Interviewer: Let's set out the target first, a phytocyanin domain-containing protein from Zingiberales.
Target sequence: MVEGHSRHVAFFLMAAMGFLSTSAAHHKTHIVGGSYGWRIPNTTTFYQDWADARDFAVGDKIVFLFTTMVQNVVELSSAEDFAACTTNNVIDIHFKGPTILELTAAGQEYYLCNVGLHCEKGQKLSINVSSTPHPDVRLA
And here is the 66-residue minibinder we begin with.
Starting binder: MLSPEQASERIRQIFKQGPLSREARLEIISKMSKQERKQNIEVLGQDFPKSEDKLDFLEELIDAQQ

Structure prediction before any mutation:
């Protein structure tokens, strides 16, 4: 009884110490639209479908691939601007391709391209950034 | 030190013989300076990598900037 119980406790402690020593935060790099890049999509839901298939966490990077001057990336502060494709309250605007942003705070983030009618044609996405780190796949 | 055109051509030569394994891509990246990685990111990011290999390479370059 005691030996078997001891072994289970020691195994848990060693596994816990192993997990603690290897449970470094994992950060992911998300390339918006994959190989399609950042441009007017073929369907209005293309970028949102891409985003909905992913988990975003604080410390991750989000990457927009485009030719400088042809597209841009506008960071919006409000869902209202995002829905209307308006830029009344802009956090920042990025004109150089590629644009690489670190996700520094949990919550909703909103991005669009404000060139011509690109946003109205679906060149926008909203993501939810989790404060919970990604699991360490190496331990799986 | 490479021009954008020269950097683009070097990237094309890296993938000339077909797809590379993840290990091969990471080894190539590990031999780059920080300046070389930044330049390759800019080139790949503007000359859209159409293949999965080049997209994976770009992602790995950005991760190496960590």
């Amino acid at each position: 009884m005691v030996e078997g119980h001891s072994r289970h406790v020691a195994f848990f402690l060693m596994a816990a110490m192993g997990f603690l020593s290897t449970s470094a935060a994992h950060h992911k790099t998300h390339i918006v639209g994959g190989s399609y890049g950042w441009r007017i999509p073929n369907t209005t839901t293309f970028y949102q479908d891409w985003a909905d298939a992913r988990d975003f966490a604080v410390g991750d990077k989000i990457v927009f691939l485009f030719t400088t001057m042809v597209q841009n990336v506008v960071e919006l502060s409000s869902a209202e601007d995002f829905a209307a494709c308006t830029t009344n309250n802009v956090i920042d605007i990025h004109f150089k391709g590629p644009t690489i942003l670190e996700l520094t705070a949990a919550g909703q983030e909103y991005y669009l391209c404000n060139v011509g009618l690109h946003c109205e044609k679906g060149q926008k996405l909203s993501i939810n950034v989790s404060s919970t780190p990604h699991p360490d796949v190496r331990l799986a | 030190m490479l021009s954008p055109e020269q950097a683009s051509e070097r990237i094309r030569q890296i993938f000339k013989q077909g797809p590379l394994s993840r290990e091969a891509r990471l080894e190539i990246i590990s031999k780059m300076s920080k300046q070389e990685r930044k330049q390759n990111i800019e080139v790949l990011g503007q000359d859209f990598p159409k293949s999965e290999d080049k997209l994976d390479f770009l992602e790995e370059l950005i991760d190496a900037q960590q």
How does it sit?

Designer: Mostly through its third and fourth helices and the loop between them. Structures and binding changes alike are computed here; nothing is measured. On helix 3, the binder's G45 pairs backbone to backbone with target F66, while Q46 hydrogen-bonds with T67, T68 and the backbone of G97. In the loop, F48 lies against G37, L65 and F66. On helix 4, L55, L58 and I62 cover a greasy strip that includes I31, V63, L65 and I100, and D63 hydrogen-bonds to T29. One blemish is K50, a positive charge near the target's R39.

Interviewer: Take two helix 4 positions together, L58E and I62L. What's the binding outcome?

Designer: A reduction, and a large one, by prediction. L58 sits on target I31 and L65, and I62 on T29, V63 and I100. With both swaps the model no longer settles on a trustworthy placement, so there are no new contacts to read. A likely reason is the charge E58 brings to a greasy patch, though the pair can't be separated. The working design stays as it was.

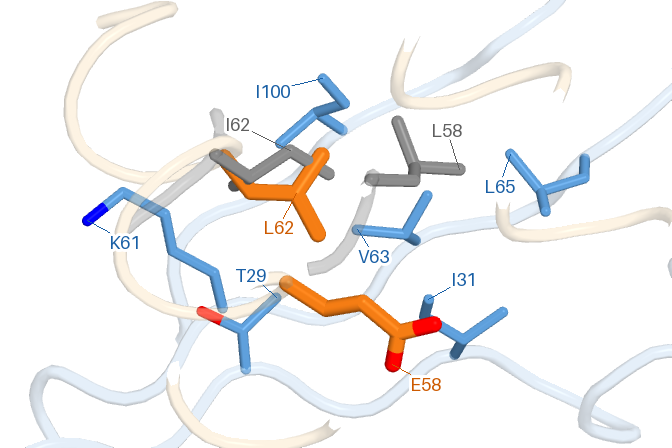
L58E and I62L in close-up, with the old side chains gray, the new ones orange and target residues T29, I31, K61, V63, L65 and I100 blue. In every panel, a dashed line is a polar contact in that particular model; some don't hold up in repeat predictions, and the text doesn't count them.

Interviewer: Now the loop after helix 3. Rate D47S with F48M as a modification to the binder's binding.

Designer: Beneficial, most likely, and plainly so in the predictions. M48 keeps F48's contacts with G37 and L65 but gives up F66. Residue 47 has no steady target contact before or after. Nearby, P49 loses L65, and E59 moves from T29 to I31. That tally doesn't explain the gain, and neither swap can claim it alone. Both carry forward into the working design.

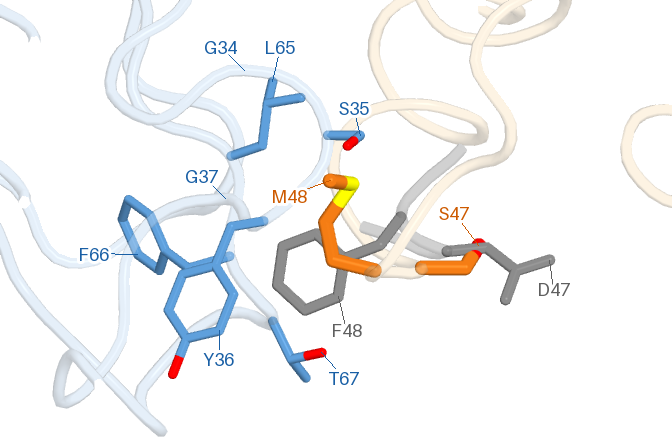
D47S and F48M in close-up, near target residues G34, S35, Y36, G37, L65, F66 and T67.

Interviewer: K31G is in helix 2. Is that mutant a poorer binder of the target than the working design?

Designer: Yes, a poorer binder, the model predicts. Neither K31 nor G31 has a steady target contact, and P49 even regains L65. The cause may lie inside the binder, since glycine tends to loosen a helix, but the contacts don't show it. K31 stays.

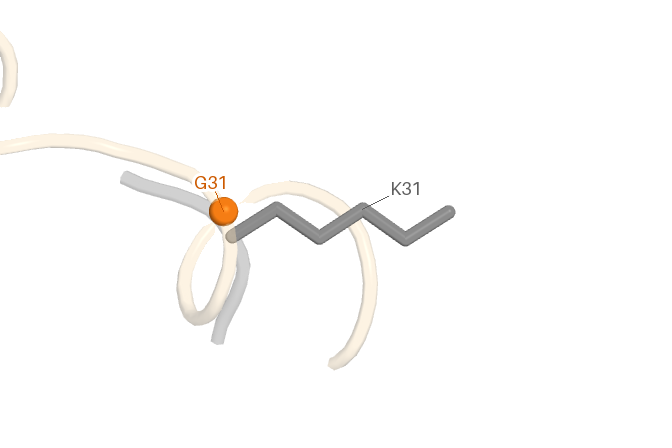
K31G in close-up, with no target residue near enough to be drawn.

Interviewer: Would K50V with E59D strengthen how the binder grips the target?

Designer: No, the predicted grip weakens. The backbone bond between residue 50 and target S35 survives the swap to valine. On helix 4, E59 rests on I31, while the shorter D59 only grazes T29 and I31. That lost reach may contribute, but the two swaps arrive together. Neither is kept.

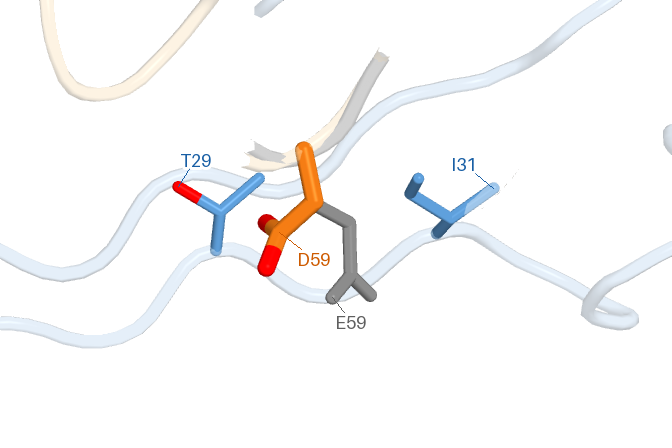
E59D, from the mutant that also carries K50V, beside target residues T29 and I31.

Interviewer: Staying on helix 4, how do E52D and L55A together affect the favourability of binding?

Designer: It goes down, by a wide margin in the predictions. D52 gains a hydrogen bond to S35, which E52 only brushes, and P49 picks up L65. Against that, L55 covers I31, G34 and S35, and A55 holds only S35. The smaller side chain probably leaves greasy surface uncovered, at a cost the new bond doesn't repay. The working design is unchanged.

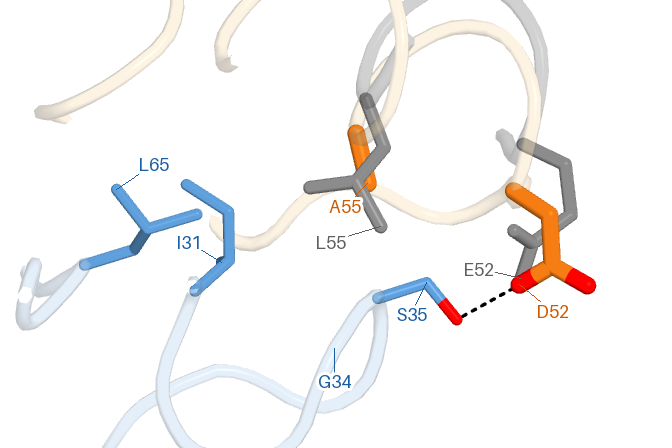
E52D and L55A in close-up, with target residues I31, G34, S35 and L65.

Interviewer: And E59D with I62A: what does the pair do to affinity for the target?

Designer: It reduces it, and heavily, as modelled. I62 fills a spot against T29, V63 and I100, while E59 touches I31. The mutant has no dependable predicted placement, so its contacts can't be compared. Alanine offers far less greasy surface than isoleucine, which may be part of the trouble. Both swaps are dropped.

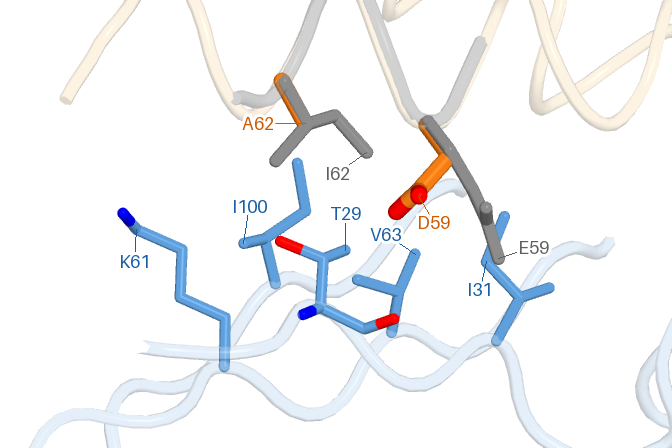
E59D and I62A laid onto the earlier design's pose, with target residues T29, I31, K61, V63 and I100.

Interviewer: Back to helix 3 for Q46L, joined by E52I on helix 4. What's the binding outcome?

Designer: A reduction, again a large one by prediction. Q46's backbone bonds to T67, and its side chain bonds to T68 and to the backbone of G97. E52 merely brushes S35. The model finds no reliable placement for the mutant. Leucine's side chain can't hydrogen-bond, so losing those partners is a plausible cause, though E52I may add to it. Q46 and E52 remain.

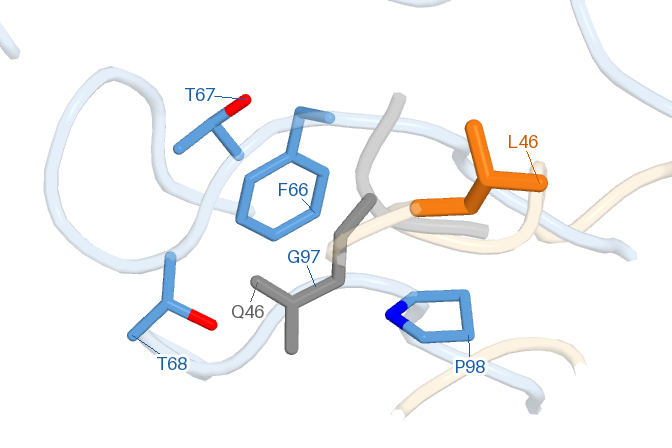
Q46L laid onto the earlier design's pose, near target residues F66, T67, T68, G97 and P98.

Interviewer: Rate I41W on helix 3, paired with E59T on helix 4.

Designer: Harmful, most likely, and strongly so in the predictions. W41 does gain contact, settling on P98 and I100 where I41 only skims them, and T59 trades I31 for T29. Elsewhere Q46 loses G97, L58 loses I31, and the binder's K38 comes near K96, positive beside positive. The bulky tryptophan may be disturbing its neighbours. The working design stands.

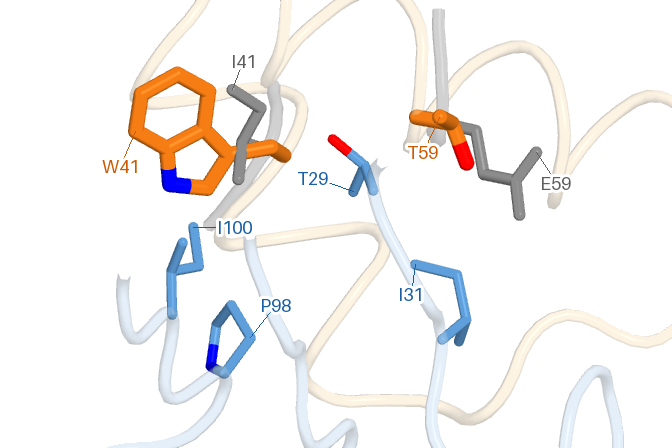
I41W and E59T in close-up, with target residues T29, I31, P98 and I100.

Interviewer: Another aromatic at that position, then: I41F with L55V. Is this mutant a poorer binder than the working design?

Designer: Yes, much poorer, according to the predictions. F41 reaches V63, L65, P98 and I100, and V55 keeps all of L55's partners. P49 gains L65 and I62 gains K61, while L58 loses I31. By count this looks richer, so the contacts don't explain the drop. Neither swap is adopted.

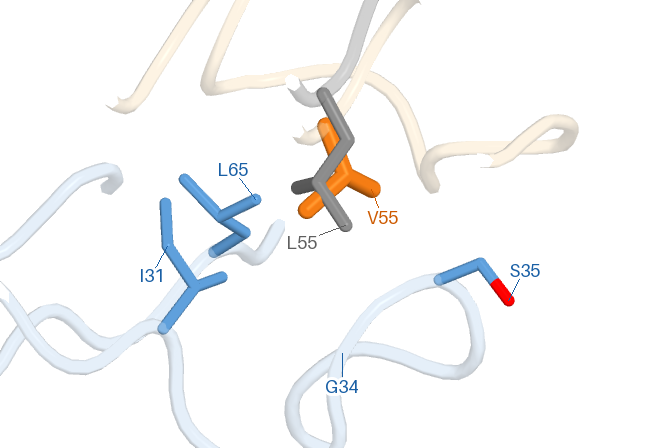
L55V, from the mutant that also carries I41F, with target residues I31, G34, S35 and L65.

Interviewer: Would Q46H with E52S strengthen the grip?

Designer: No, it is predicted to weaken it severely. H46 only skims F66, T67, T68, G97 and P98, and Q46's hydrogen bonds are gone. S52 has no steady contact, and E59 moves from I31 to T29. Histidine is polar too, so polarity alone doesn't seem to be enough here; the lost bonds are the likelier problem. Q46 stays once more.

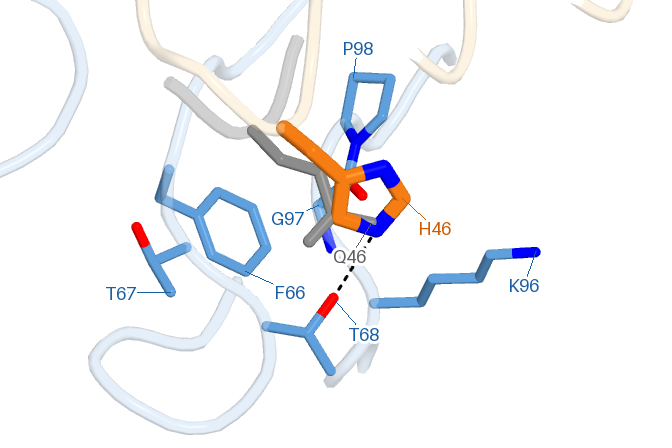
Q46H, from the mutant that also carries E52S, near target residues F66, T67, T68, K96, G97 and P98.

Interviewer: What about the favourability of binding with G45Q on helix 3 and I62F on helix 4?

Designer: It goes down, and far, in the model's estimate. G45 pairs its backbone with F66, and I62 sits on T29, V63 and I100. The mutant gets no trustworthy placement. Both new side chains are larger, so crowding is a reasonable suspicion, but nothing shows which matters more. Both originals are kept.

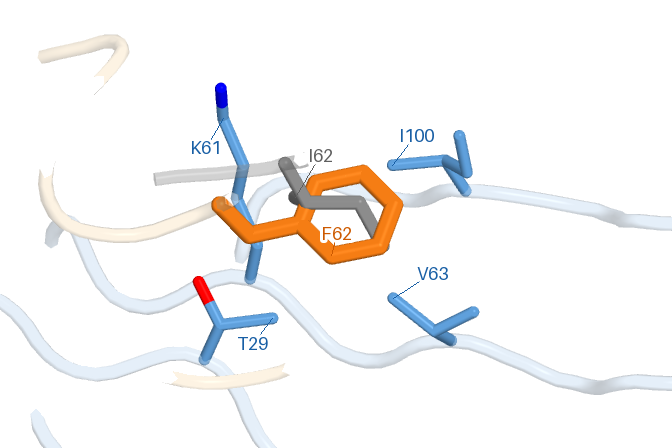
I62F, from the mutant that also carries G45Q, near target residues T29, K61, V63 and I100.

Interviewer: A single swap in the loop: M48P. What does it do to affinity?

Designer: It raises it, plainly, by prediction. P48 holds G37 and L65 as M48 does, and adds Y36. Q46 gains a backbone-to-backbone bond with T67 but no longer rests on G97. L58 loses I31, and E59 shifts from I31 to T29. Proline's stiffness may suit this loop, though that is an inference. P48 joins the working design.

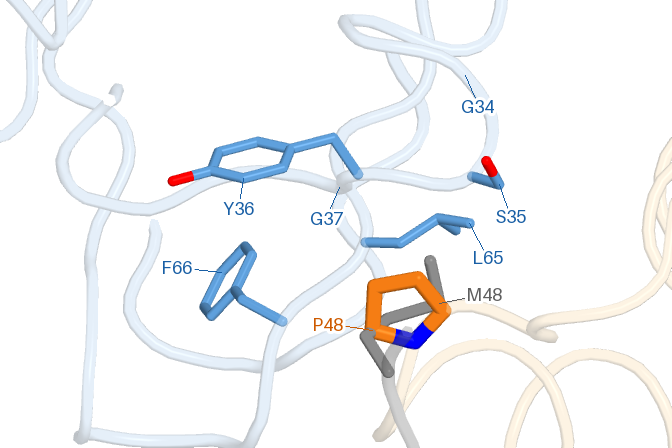
M48P in close-up, with target residues G34, S35, Y36, G37, L65 and F66.

Interviewer: From there, E42Y on helix 3 with L55A on helix 4. What's the outcome?

Designer: A reduction, the model predicts. E42 forms a salt bridge with K96; Y42 only skims G97 and P98. A55 barely reaches I31, G34 and S35. Q46's side chain drops its bonds to T68, and P48 loses L65. P49 gains S35 and L65, and K50's backbone bonds with S35. Losing a charge pair and greasy bulk together probably hurts, in unknown shares. The working design holds.

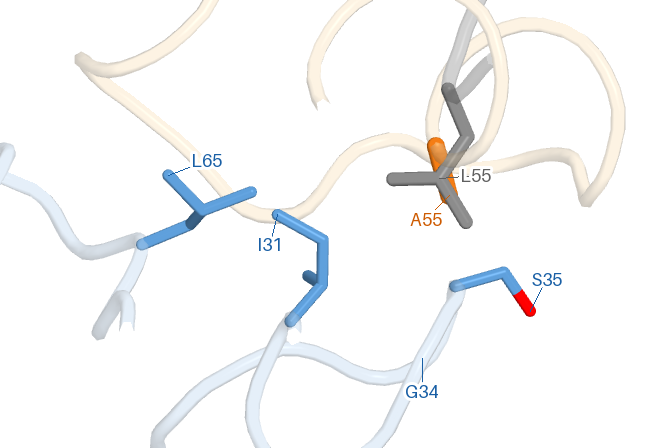
L55A, from the mutant that also carries E42Y, with target residues I31, G34, S35 and L65.

Interviewer: Rate E59Q with I62M, both on helix 4.

Designer: Harmful, most likely, on the predictions. Q59 moves from T29 to I31, and M62 keeps T29 and V63 but loses I100. Q46's side chain again lets go of T68, and P48 of L65. P49 gains S35 and L65, and E52 bonds to S35. Methionine may fill the I62 spot less well, but the swaps aren't separated. Neither carries forward.

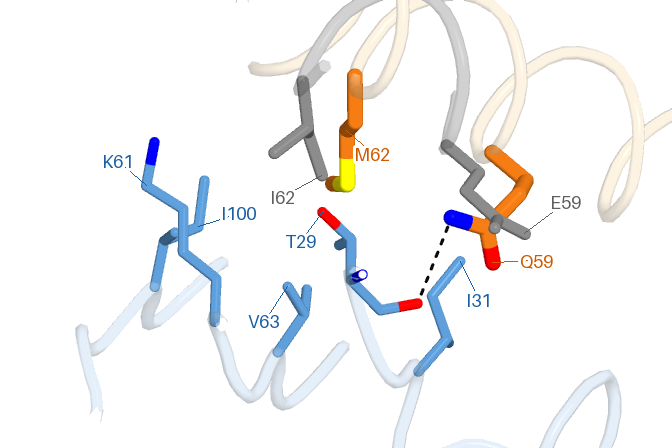
E59Q and I62M in close-up, with target residues T29, I31, K61, V63 and I100.

Interviewer: Is the mutant with L44M on helix 3 and E59A on helix 4 a poorer binder?

Designer: No, it is a better binder, by prediction. Residue 44 has no steady target contact either way. E59 rests on T29, while A59 just grazes T29 and I31. P48 gains S35, and L58 recovers I31. Removing a charge beside I31 might help, yet T59 and Q59 are uncharged too and appear in losing mutants, so that can't be the whole story. Both swaps are carried forward.

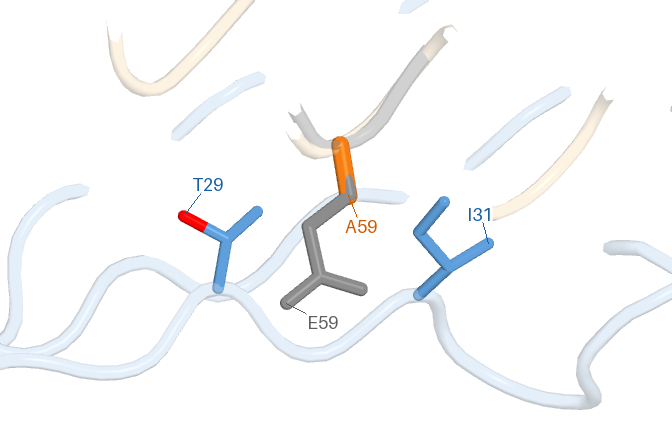
E59A, from the mutant that also carries L44M, with the old binder laid onto the new pose beside target residues T29 and I31.

Interviewer: Would G45L with K50Y strengthen the grip?

Designer: No, it is predicted to weaken it greatly. L45 lands on P98 and I100 and Y50 on L65, but the whole binder shifts. G45's backbone pairing with F66 disappears, as do Q46's bonds with T67 and the E42–K96 salt bridge. E52 gains a bond to S35, and D63 gains K28 and a bond to T29's backbone. Bulk at 45 may be forcing the shift. Both swaps are rejected.

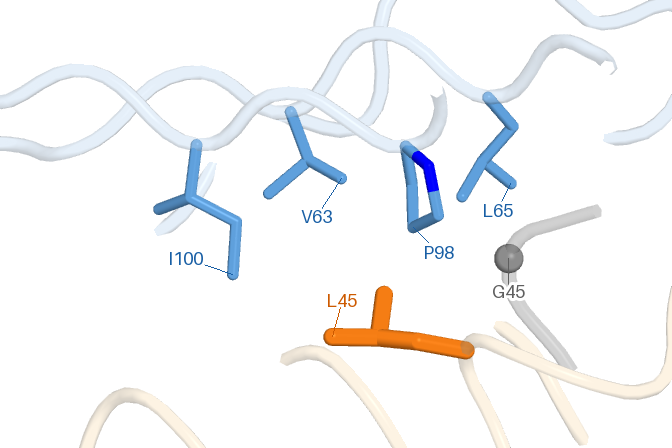
G45L, from the mutant that also carries K50Y, near target residues V63, L65, P98 and I100.

Interviewer: That was the last mutant. Where does the design end up?

Designer: At the one carrying L44M, D47S, F48P and E59A relative to the start. It is predicted to bind far better than the starting design, with a confidently modelled interface.
Final binder: MLSPEQASERIRQIFKQGPLSREARLEIISKMSKQERKQNIEVMGQSPPKSEDKLDFLAELIDAQQ

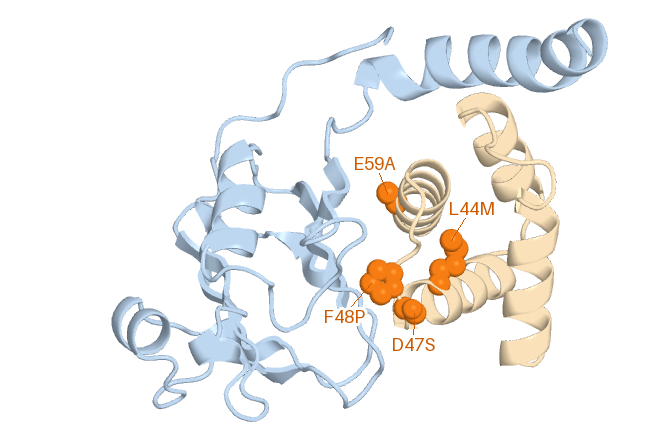
The whole final complex, with the target pale blue, the binder pale orange and the side chains that differ from the start shown as orange spheres.

Interviewer: So what does this target want from a binder?

Designer: The predictions favor greasy, well-sized side chains on helix 4: L55, L58 and I62 against I31, V63, L65 and I100. Avoid charge at 58, and be wary of trimming 55 or resizing 62; every such mutant falls, though always with a partner swap. On helix 3, keep G45 small for its backbone pairing with F66, and keep Q46 for T67, T68 and G97, since leucine and histidine both appear in large losses. E42 is worth keeping opposite K96, and D63 opposite T29.

In the loop, proline at 48 is the clearest lesson, because M48P is tested alone. At 59, alanine sits in a winning pair, while aspartate, threonine and glutamine sit in losing ones, so that preference is tentative. Be cautious with large aromatics at 41: they add contacts, yet both mutants lose badly. And K31G, also tested alone, warns that a residue away from the target can still matter.